# Substitutions in a nanobody against an archaeal CoA-binding protein

The target is a CoA-binding protein from Candidatus Bathyarchaeota archaeon.

Target sequence: MLKLNQNNLEEILTTCKTVAIVGVSRNPSKDSYRVAEYLKKQAFYIVPINPFVDEVLGEKSYGSLLDIPAEVQETIKIVDVFRPSDDVPSIVEQGIQLKKLHGVLKVVWMQLGIVNEQAAEKARNAGLTVVMDKCMMQEHQHLFGSQ

Starting nanobody, numbered sequentially along the chain: QVQLQESGGGLVQAGGSLTLSCAVSGLTPSITYLGWFRQAPGKEREFVAAIQISNGILYYTDSVKGRFTISRDNAKNTVFLQMNSLKPEDTAVYYCAAIGFIRGRSSRSTERYRYWGQGTQVTVSS

This is the structural model for those sequences.
Amino acid sequence: MLKLNQNNLEEILTTCKTVAIVGVSRNPSKDSYRVAEYLKKQAFYIVPINPFVDEVLGEKSYGSLLDIPAEVQETIKIVDVFRPSDDVPSIVEQGIQLKKLHGVLKVVWMQLGIVNEQAAEKARNAGLTVVMDKCMMQEHQHLFGSQ
Amino acid sequence: QVQLQESGGGLVQAGGSLTLSCAVSGLTPSITYLGWFRQAPGKEREFVAAIQISNGILYYTDSVKGRFTISRDNAKNTVFLQMNSLKPEDTAVYYCAAIGFIRGRSSRSTERYRYWGQGTQVTVSS
């Protein structure tokens, strides 16, 4: 079983700058909003996925990964998941479809408290890197934040 | 074409329960979510709960988790919102909603559209 190390996370966060954020909230007090806001300030391009709001942080929100226009889909390197662990399999299936369609998606990232090993294995078998139970903001701050 | 008719609203004391119903007709394949929004006086309409039609995944806004349950009777095309442990801040007009996504003329866009019922008033007294 391969474990991601600090150099692998650093490479991901340096080279994968377009992130679809599934389950992102419009509410500034929620972790998903704060992480999305942080990433946008760090020059990531965010693509919000929330079927129930029109925009998050000035970016159009889409109903699902597959509802994103194709020319945007082909830029997405990371699928960042802020949904309950039981919802992850459906999201991973859509991520696998994005990789099959465009060949660009590299990473499925499950945020803190979100773990689904069966979905993770399916994603890995499709050639995706999986990060589980980690916050993209915290890992980015750890690796690149001022000391 | 898509028609939504809410029922079940009313006056209830804090801590009480209420079940809202929505009769749905005219669904098209592009409708992917059925659910509930609400609008309190002086506020914008906000999301409450939804069911994704294709897979049954449920969505709730944080303030109603553990208190509200959304469900659907597929045979009768009826969506329900069971509201328990009601609070005065739940007072609002509740709208049944159908949400769809249609790909535009080019592959460059997918447009969200929404259908609404006329709404049903829920008033929670303290």

All structures and binding outcomes described here are computed predictions, not measurements.

Step 1. The substitution is Y to P at position 33, in CDR1, and the variant ranks far lower than the starting design, our baseline. Y33 rests against the target's P51 and F52 and hydrogen bonds to the backbone of its G63. With proline, the model cannot place the nanobody reliably. Proline has neither the aromatic surface nor the hydroxyl, and it constrains the backbone, so any of these changes could be responsible.

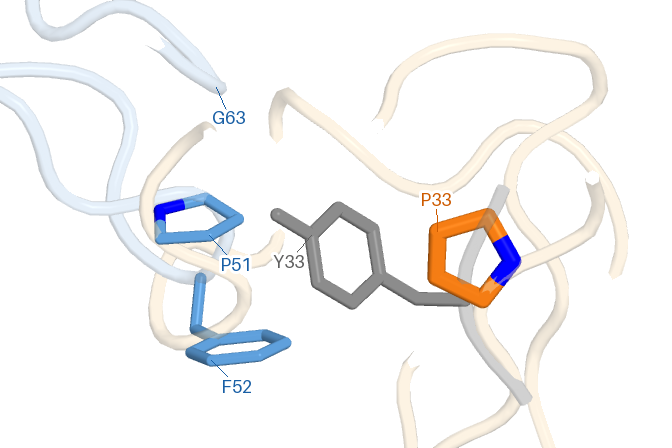
Y to P at position 33, overlaid on the baseline pose, with the old side chain gray, the new one orange and target residues P51, F52 and G63 blue. In every panel, a dashed line is a polar contact in that particular model; the text counts only contacts that most of the models share.

Step 2. Changing R to M at position 114, in CDR3, leaves the ranking about level, and the baseline stays. R114 forms a salt bridge with the target's D54, whereas methionine makes no lasting contact. The binder's R112 also loses hydrogen bonds to the target backbone at N50, V53 and S61. These losses cost surprisingly little, which suggests that position 114 does not need a charge.

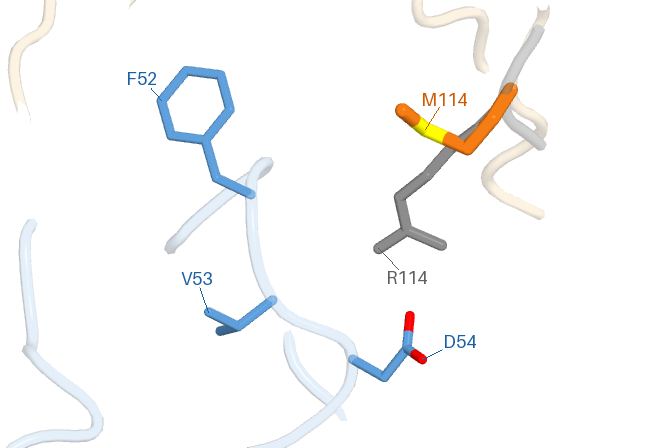
R to M at position 114, with target residues F52, V53 and D54.

Step 3. With S to M at position 107, in CDR3, the nanobody is expected to be a much weaker binder. S107 makes a backbone-to-backbone hydrogen bond with the target's A70, and the variant has no dependable binding pose. Methionine has the same backbone groups, so that contact does not explain the result. Its long side chain may be hard to accommodate.

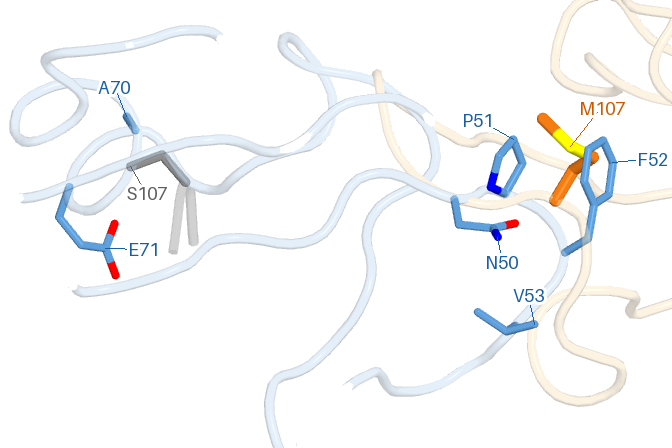
S to M at position 107, overlaid on the baseline pose, with target residues including A70 and E71.

Step 4. This step combines I to M at position 57 in CDR2 with R to E at position 108 and R to I at position 112 in CDR3. It ranks far lower. In the baseline, I57 only grazes the target, and R108 forms a salt bridge with the target's E71. R112 pairs with the target's D54 and hydrogen bonds to the backbone of N50, P51, V53 and S61. No convincing complex emerges for the variant. Putting an acid opposite E71 and stripping the polar group from position 112 are both plausible causes, but this step cannot separate them.

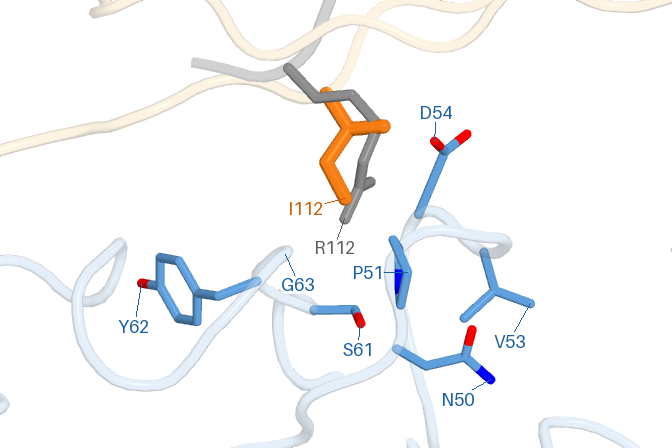
R to I at position 112, with target residues including N50, P51, V53, D54 and S61.

Step 5. Substituting F to N at position 101, in CDR3, gives a design that ranks lower. F101 lies against the target's P51, G63 and D67, while the smaller, polar asparagine only brushes D67. The framework residue F37 gains contact with the target's F52, but this apparently does not make up for the lost ring.

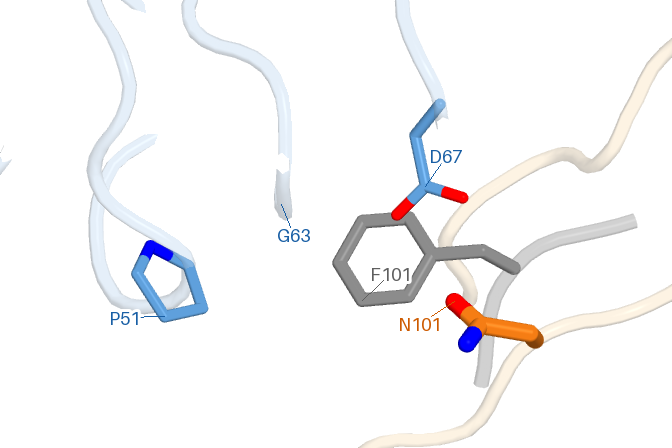
F to N at position 101, with target residues P51, G63 and D67.

Step 6. Here Y to D at position 33, S to Y at position 107 and R to N at position 112 come together, and the result is expected to be a far weaker binder. The model finds no trustworthy pose. Aspartate is a poor chemical match for the target's nonpolar P51 and F52, tyrosine adds bulk beside its A70, and asparagine lacks the charge to pair with its D54. Their individual effects are unknown.

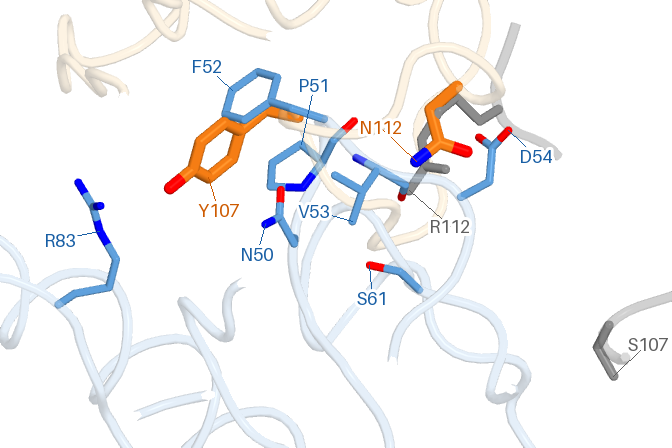
R to N at position 112 and S to Y at position 107, overlaid on the baseline pose, with target residues including N50, P51, V53, D54 and S61.

Step 7. The substitutions are Y to L at position 59 in CDR2, and I to V at position 99 and E to R at position 111 in CDR3. The design falls far down the ranking. In the baseline, Y59 and I99 both touch the target's F52, Y59 also meets its R83, and E111 forms a salt bridge with its K60. The variant's placement is uncertain. Smaller side chains may cover F52 less well, and arginine could repel K60, though neither idea is tested alone.

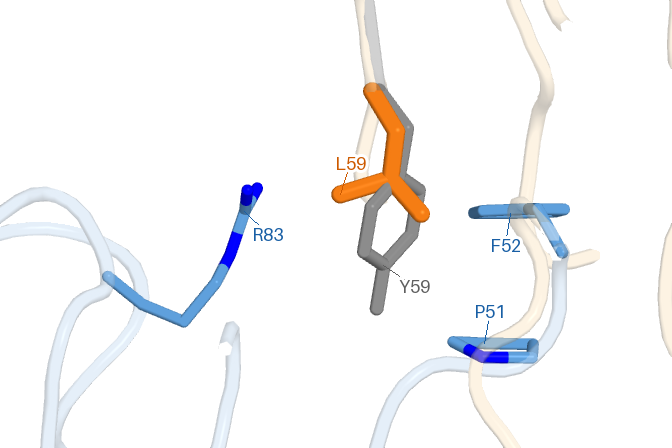
Y to L at position 59, overlaid on the baseline pose, with target residues P51, F52 and R83.

Step 8. After R to K at position 112, the design is expected to be a weaker binder. Lysine keeps the salt bridge with the target's D54 and the hydrogen bonds to the backbone of P51 and V53, but loses those to N50 and S61. The binder's R103 gains a hydrogen bond to the backbone of the target's L66. Charge alone seems insufficient: arginine's broad guanidinium group can reach carbonyls that lysine's compact amine cannot serve at the same time.

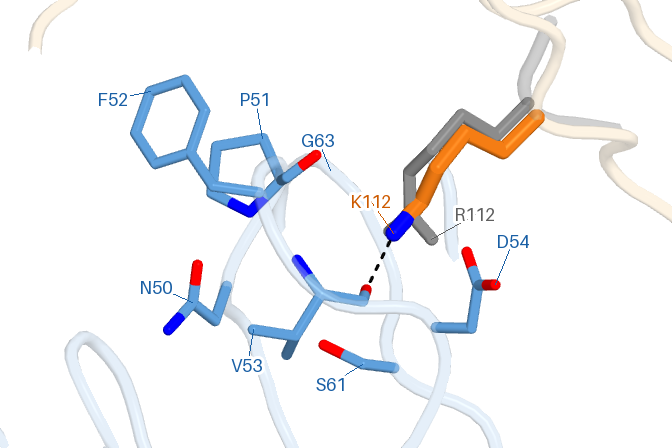
R to K at position 112, with target residues including N50, P51, V53, D54 and S61.

Step 9. Together, L to E at position 58 in CDR2, F to K at position 101 and T to H at position 110 in CDR3 rank lower. Position 58 loses its backbone hydrogen bond to the target's R83. K101 gains a salt bridge with the target's D67 but gives up the packing on P51 and G63. H110 only skims D67, losing threonine's hydrogen bonds to that residue and to the target's K60. Elsewhere, the binder's S109 settles against the target's P69, and R112 loses its salt bridge with D54. A new charge pair can therefore accompany a net loss.

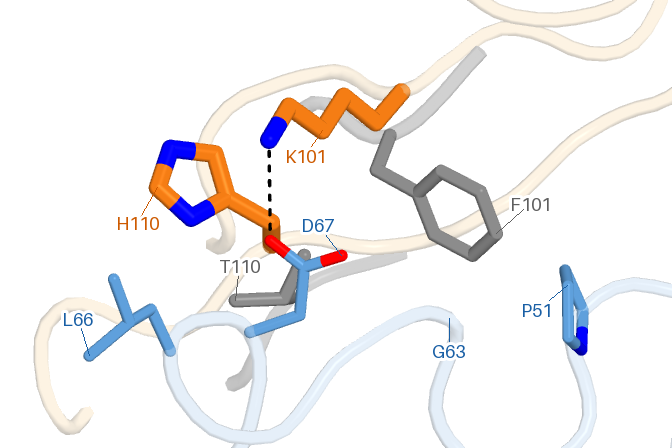
F to K at position 101 and T to H at position 110, with target residues P51, G63, L66 and D67.

Step 10. Next come F to T at position 101, S to V at position 107 and R to Y at position 112, and the variant ranks much lower. No well-defined complex is predicted. The ring that covers the target's P51 and the arginine that reaches its D54 are both gone. Steps 5 and 8 make these losses likely contributors, while the effect of valine beside the target's A70 is hidden.

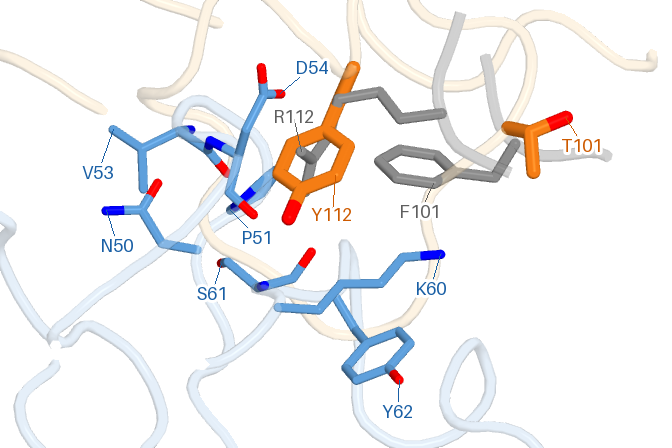
R to Y at position 112 and F to T at position 101, overlaid on the baseline pose, with target residues including P51, V53, D54 and S61.

Step 11. With R to W at position 114, the nanobody is expected to be a stronger binder, and it becomes the baseline. The salt bridge with the target's D54 gives way to packing against its F52. Methionine in step 2 made no such contact, so the gain probably comes from the broad indole ring meeting F52 rather than from removing the charge.

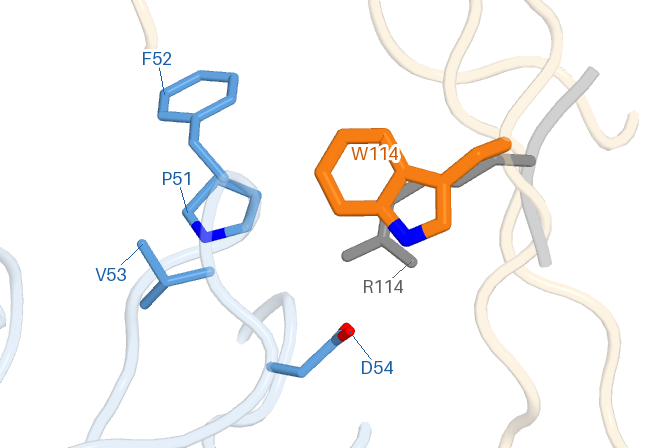
R to W at position 114, with target residues P51, F52, V53 and D54.

Step 12. The set of R to K at position 108, T to S at position 110 and R to E at position 112 ranks far below the new baseline. Before the change, R108 pairs with the target's E71, T110 sits against its D67, and R112 holds D54 and the nearby backbone. Afterwards, no pose is reliable. Glutamate facing an aspartate and backbone carbonyls is the likeliest problem, although the two conservative substitutions may contribute.

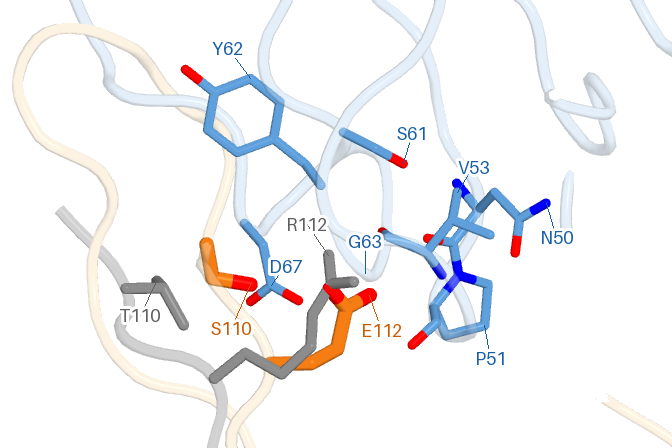
R to E at position 112 and T to S at position 110, overlaid on the baseline pose, with target residues including P51, V53, S61 and D67.

Step 13. Changing W to Y at position 114 produces what is expected to be a much weaker binder. Tryptophan packs against the target's F52, but tyrosine makes only glancing contact with P51, F52 and D54. The size and shape of the indole seem to matter more than being aromatic. The contacts do not explain why the drop is so large, given that methionine was tolerated here.

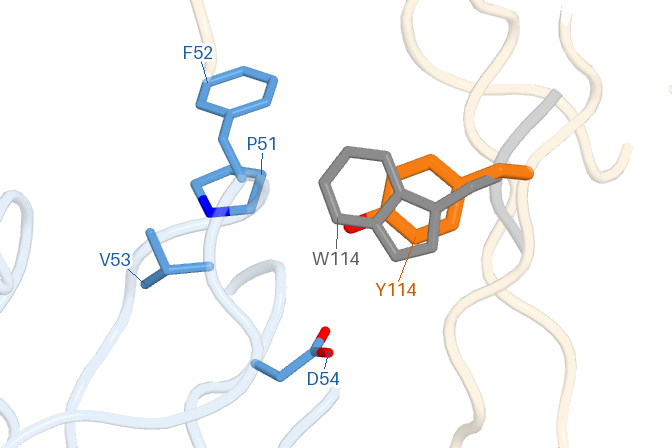
W to Y at position 114, with target residues P51, F52, V53 and D54.

Step 14. This step makes S to T at position 107, S to G at position 109 and E to P at position 111, all in CDR3. It ranks higher, and all three substitutions pass into the baseline. In the design from step 11, none of these positions holds a steady contact. Now T107 rests on the target's A70 and shares a backbone hydrogen bond with it, G109 lightly touches the target's D67, I68 and P69, and P111 still has no stable partner. The binder's T110 gains hydrogen bonds to D67, and the backbone of its framework residue R45 gains one to the target's R26. Glycine permits unusual backbone angles and proline restricts them, so the loop may be better shaped, but no single substitution can take the credit.

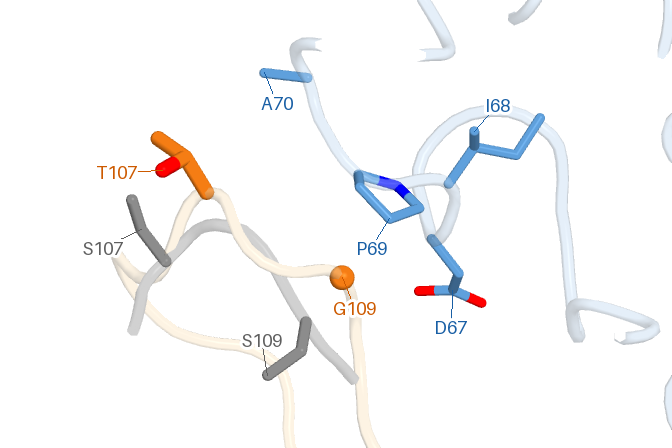
S to T at position 107 and S to G at position 109, with target residues D67, I68, P69 and A70.

Step 15. R to I at position 112, this time alone, ranks far lower. Isoleucine packs against the target's P51 and Y62 but cannot make arginine's hydrogen bonds or its salt bridge with D54. Other contacts also disappear: the binder's E44 with the target's R26, F101 with P51, and W114's hydrogen bond to D54. R112 thus appears to help seat the wider interface.

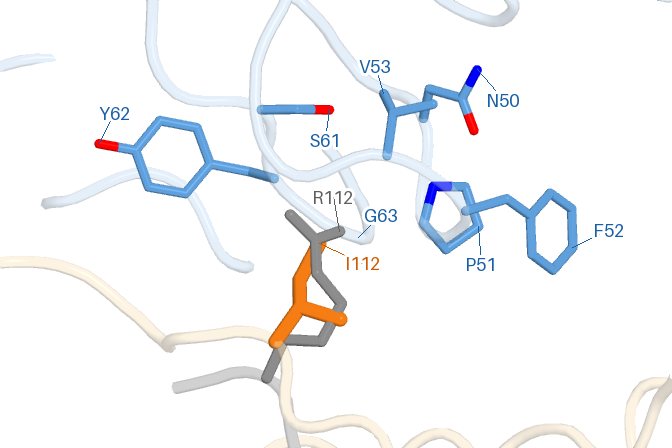
R to I at position 112, with target residues including N50, P51, V53, S61 and Y62.

Step 16. With T to V at position 107, the design ranks about the same, and threonine is kept. The contacts with the target's A70 give way to faint ones with its P69 and E71, and the binder's R45 loses its hydrogen bond to the target's R26. Valine is close to threonine in size and shape, so the hydroxyl and the A70 contact appear dispensable here.

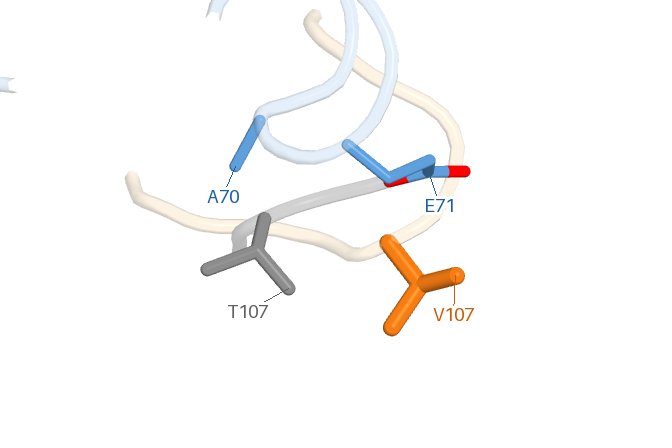
T to V at position 107, with target residues A70 and E71.

Step 17. Combining L to V at position 58, Y to V at position 59 and R to D at position 103 in CDR3 gives what is expected to be a far weaker binder. In the baseline, L58 has no persistent contact, Y59 lies against the target's F52 and R83, and R103 forms a salt bridge with its D67. The variant cannot be placed with confidence. Losing the ring and setting an acid opposite D67 could each contribute.

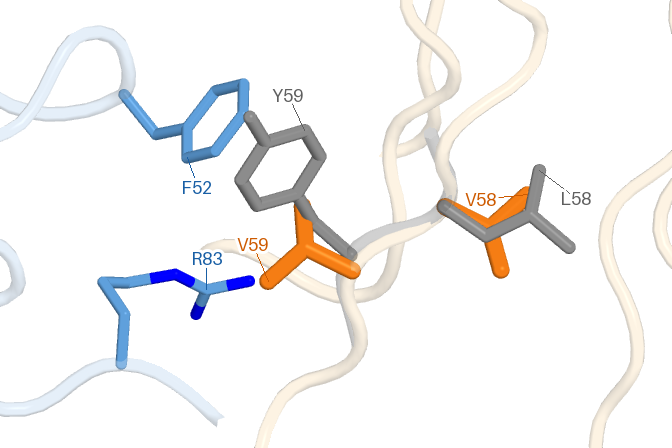
Y to V at position 59 and L to V at position 58, overlaid on the baseline pose, with target residues F52 and R83.

The best design is the one from step 14, which carries T107, G109, P111 and W114. It ranks far higher than the starting nanobody, and its interface is predicted with confidence.

Final sequence: QVQLQESGGGLVQAGGSLTLSCAVSGLTPSITYLGWFRQAPGKEREFVAAIQISNGILYYTDSVKGRFTISRDNAKNTVFLQMNSLKPEDTAVYYCAAIGFIRGRSTRGTPRYWYWGQGTQVTVSS

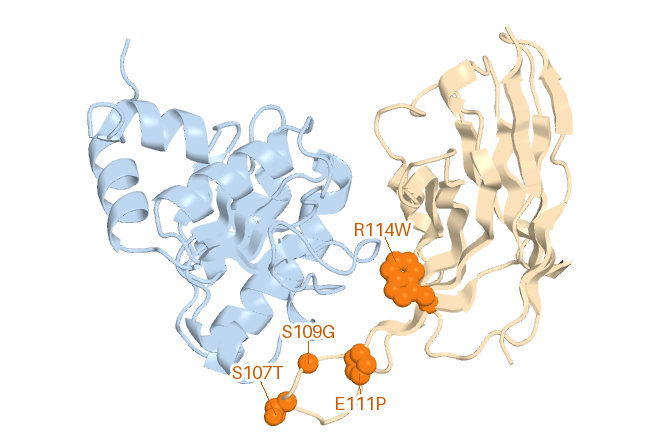
The whole final complex, with the target pale blue, the binder pale orange and the side chains that differ from the start as orange spheres.

The predictions favor a binder that surrounds the target's P51 and F52 with aromatic and nonpolar side chains. Y33, F101 and W114 have support from single substitutions, and W114 also hydrogen bonds to the target's D54 in the final model. The binder's F37, F47, A50, Y59 and I99 complete the packing around F52, though none is tested alone. Position 112 is best served by arginine, which engages D54 and the neighboring target backbone more fully than even lysine does.

Near the target's D67 to A70, the predictions favor a compact side chain such as threonine or valine at position 107, with G109 and P111 supported only as part of a combined change. The binder's R103 and T110 engage D67, while its E44 and D62 pair with the target's R26 and K30, although the separate value of these contacts is unknown. The changes to avoid are replacing R112, giving up the rings at positions 33 and 101, and putting tyrosine at 114 or methionine at 107. Acidic side chains facing the target's D54, D67 or E71 also look unfavorable, but that evidence comes only from combined substitutions.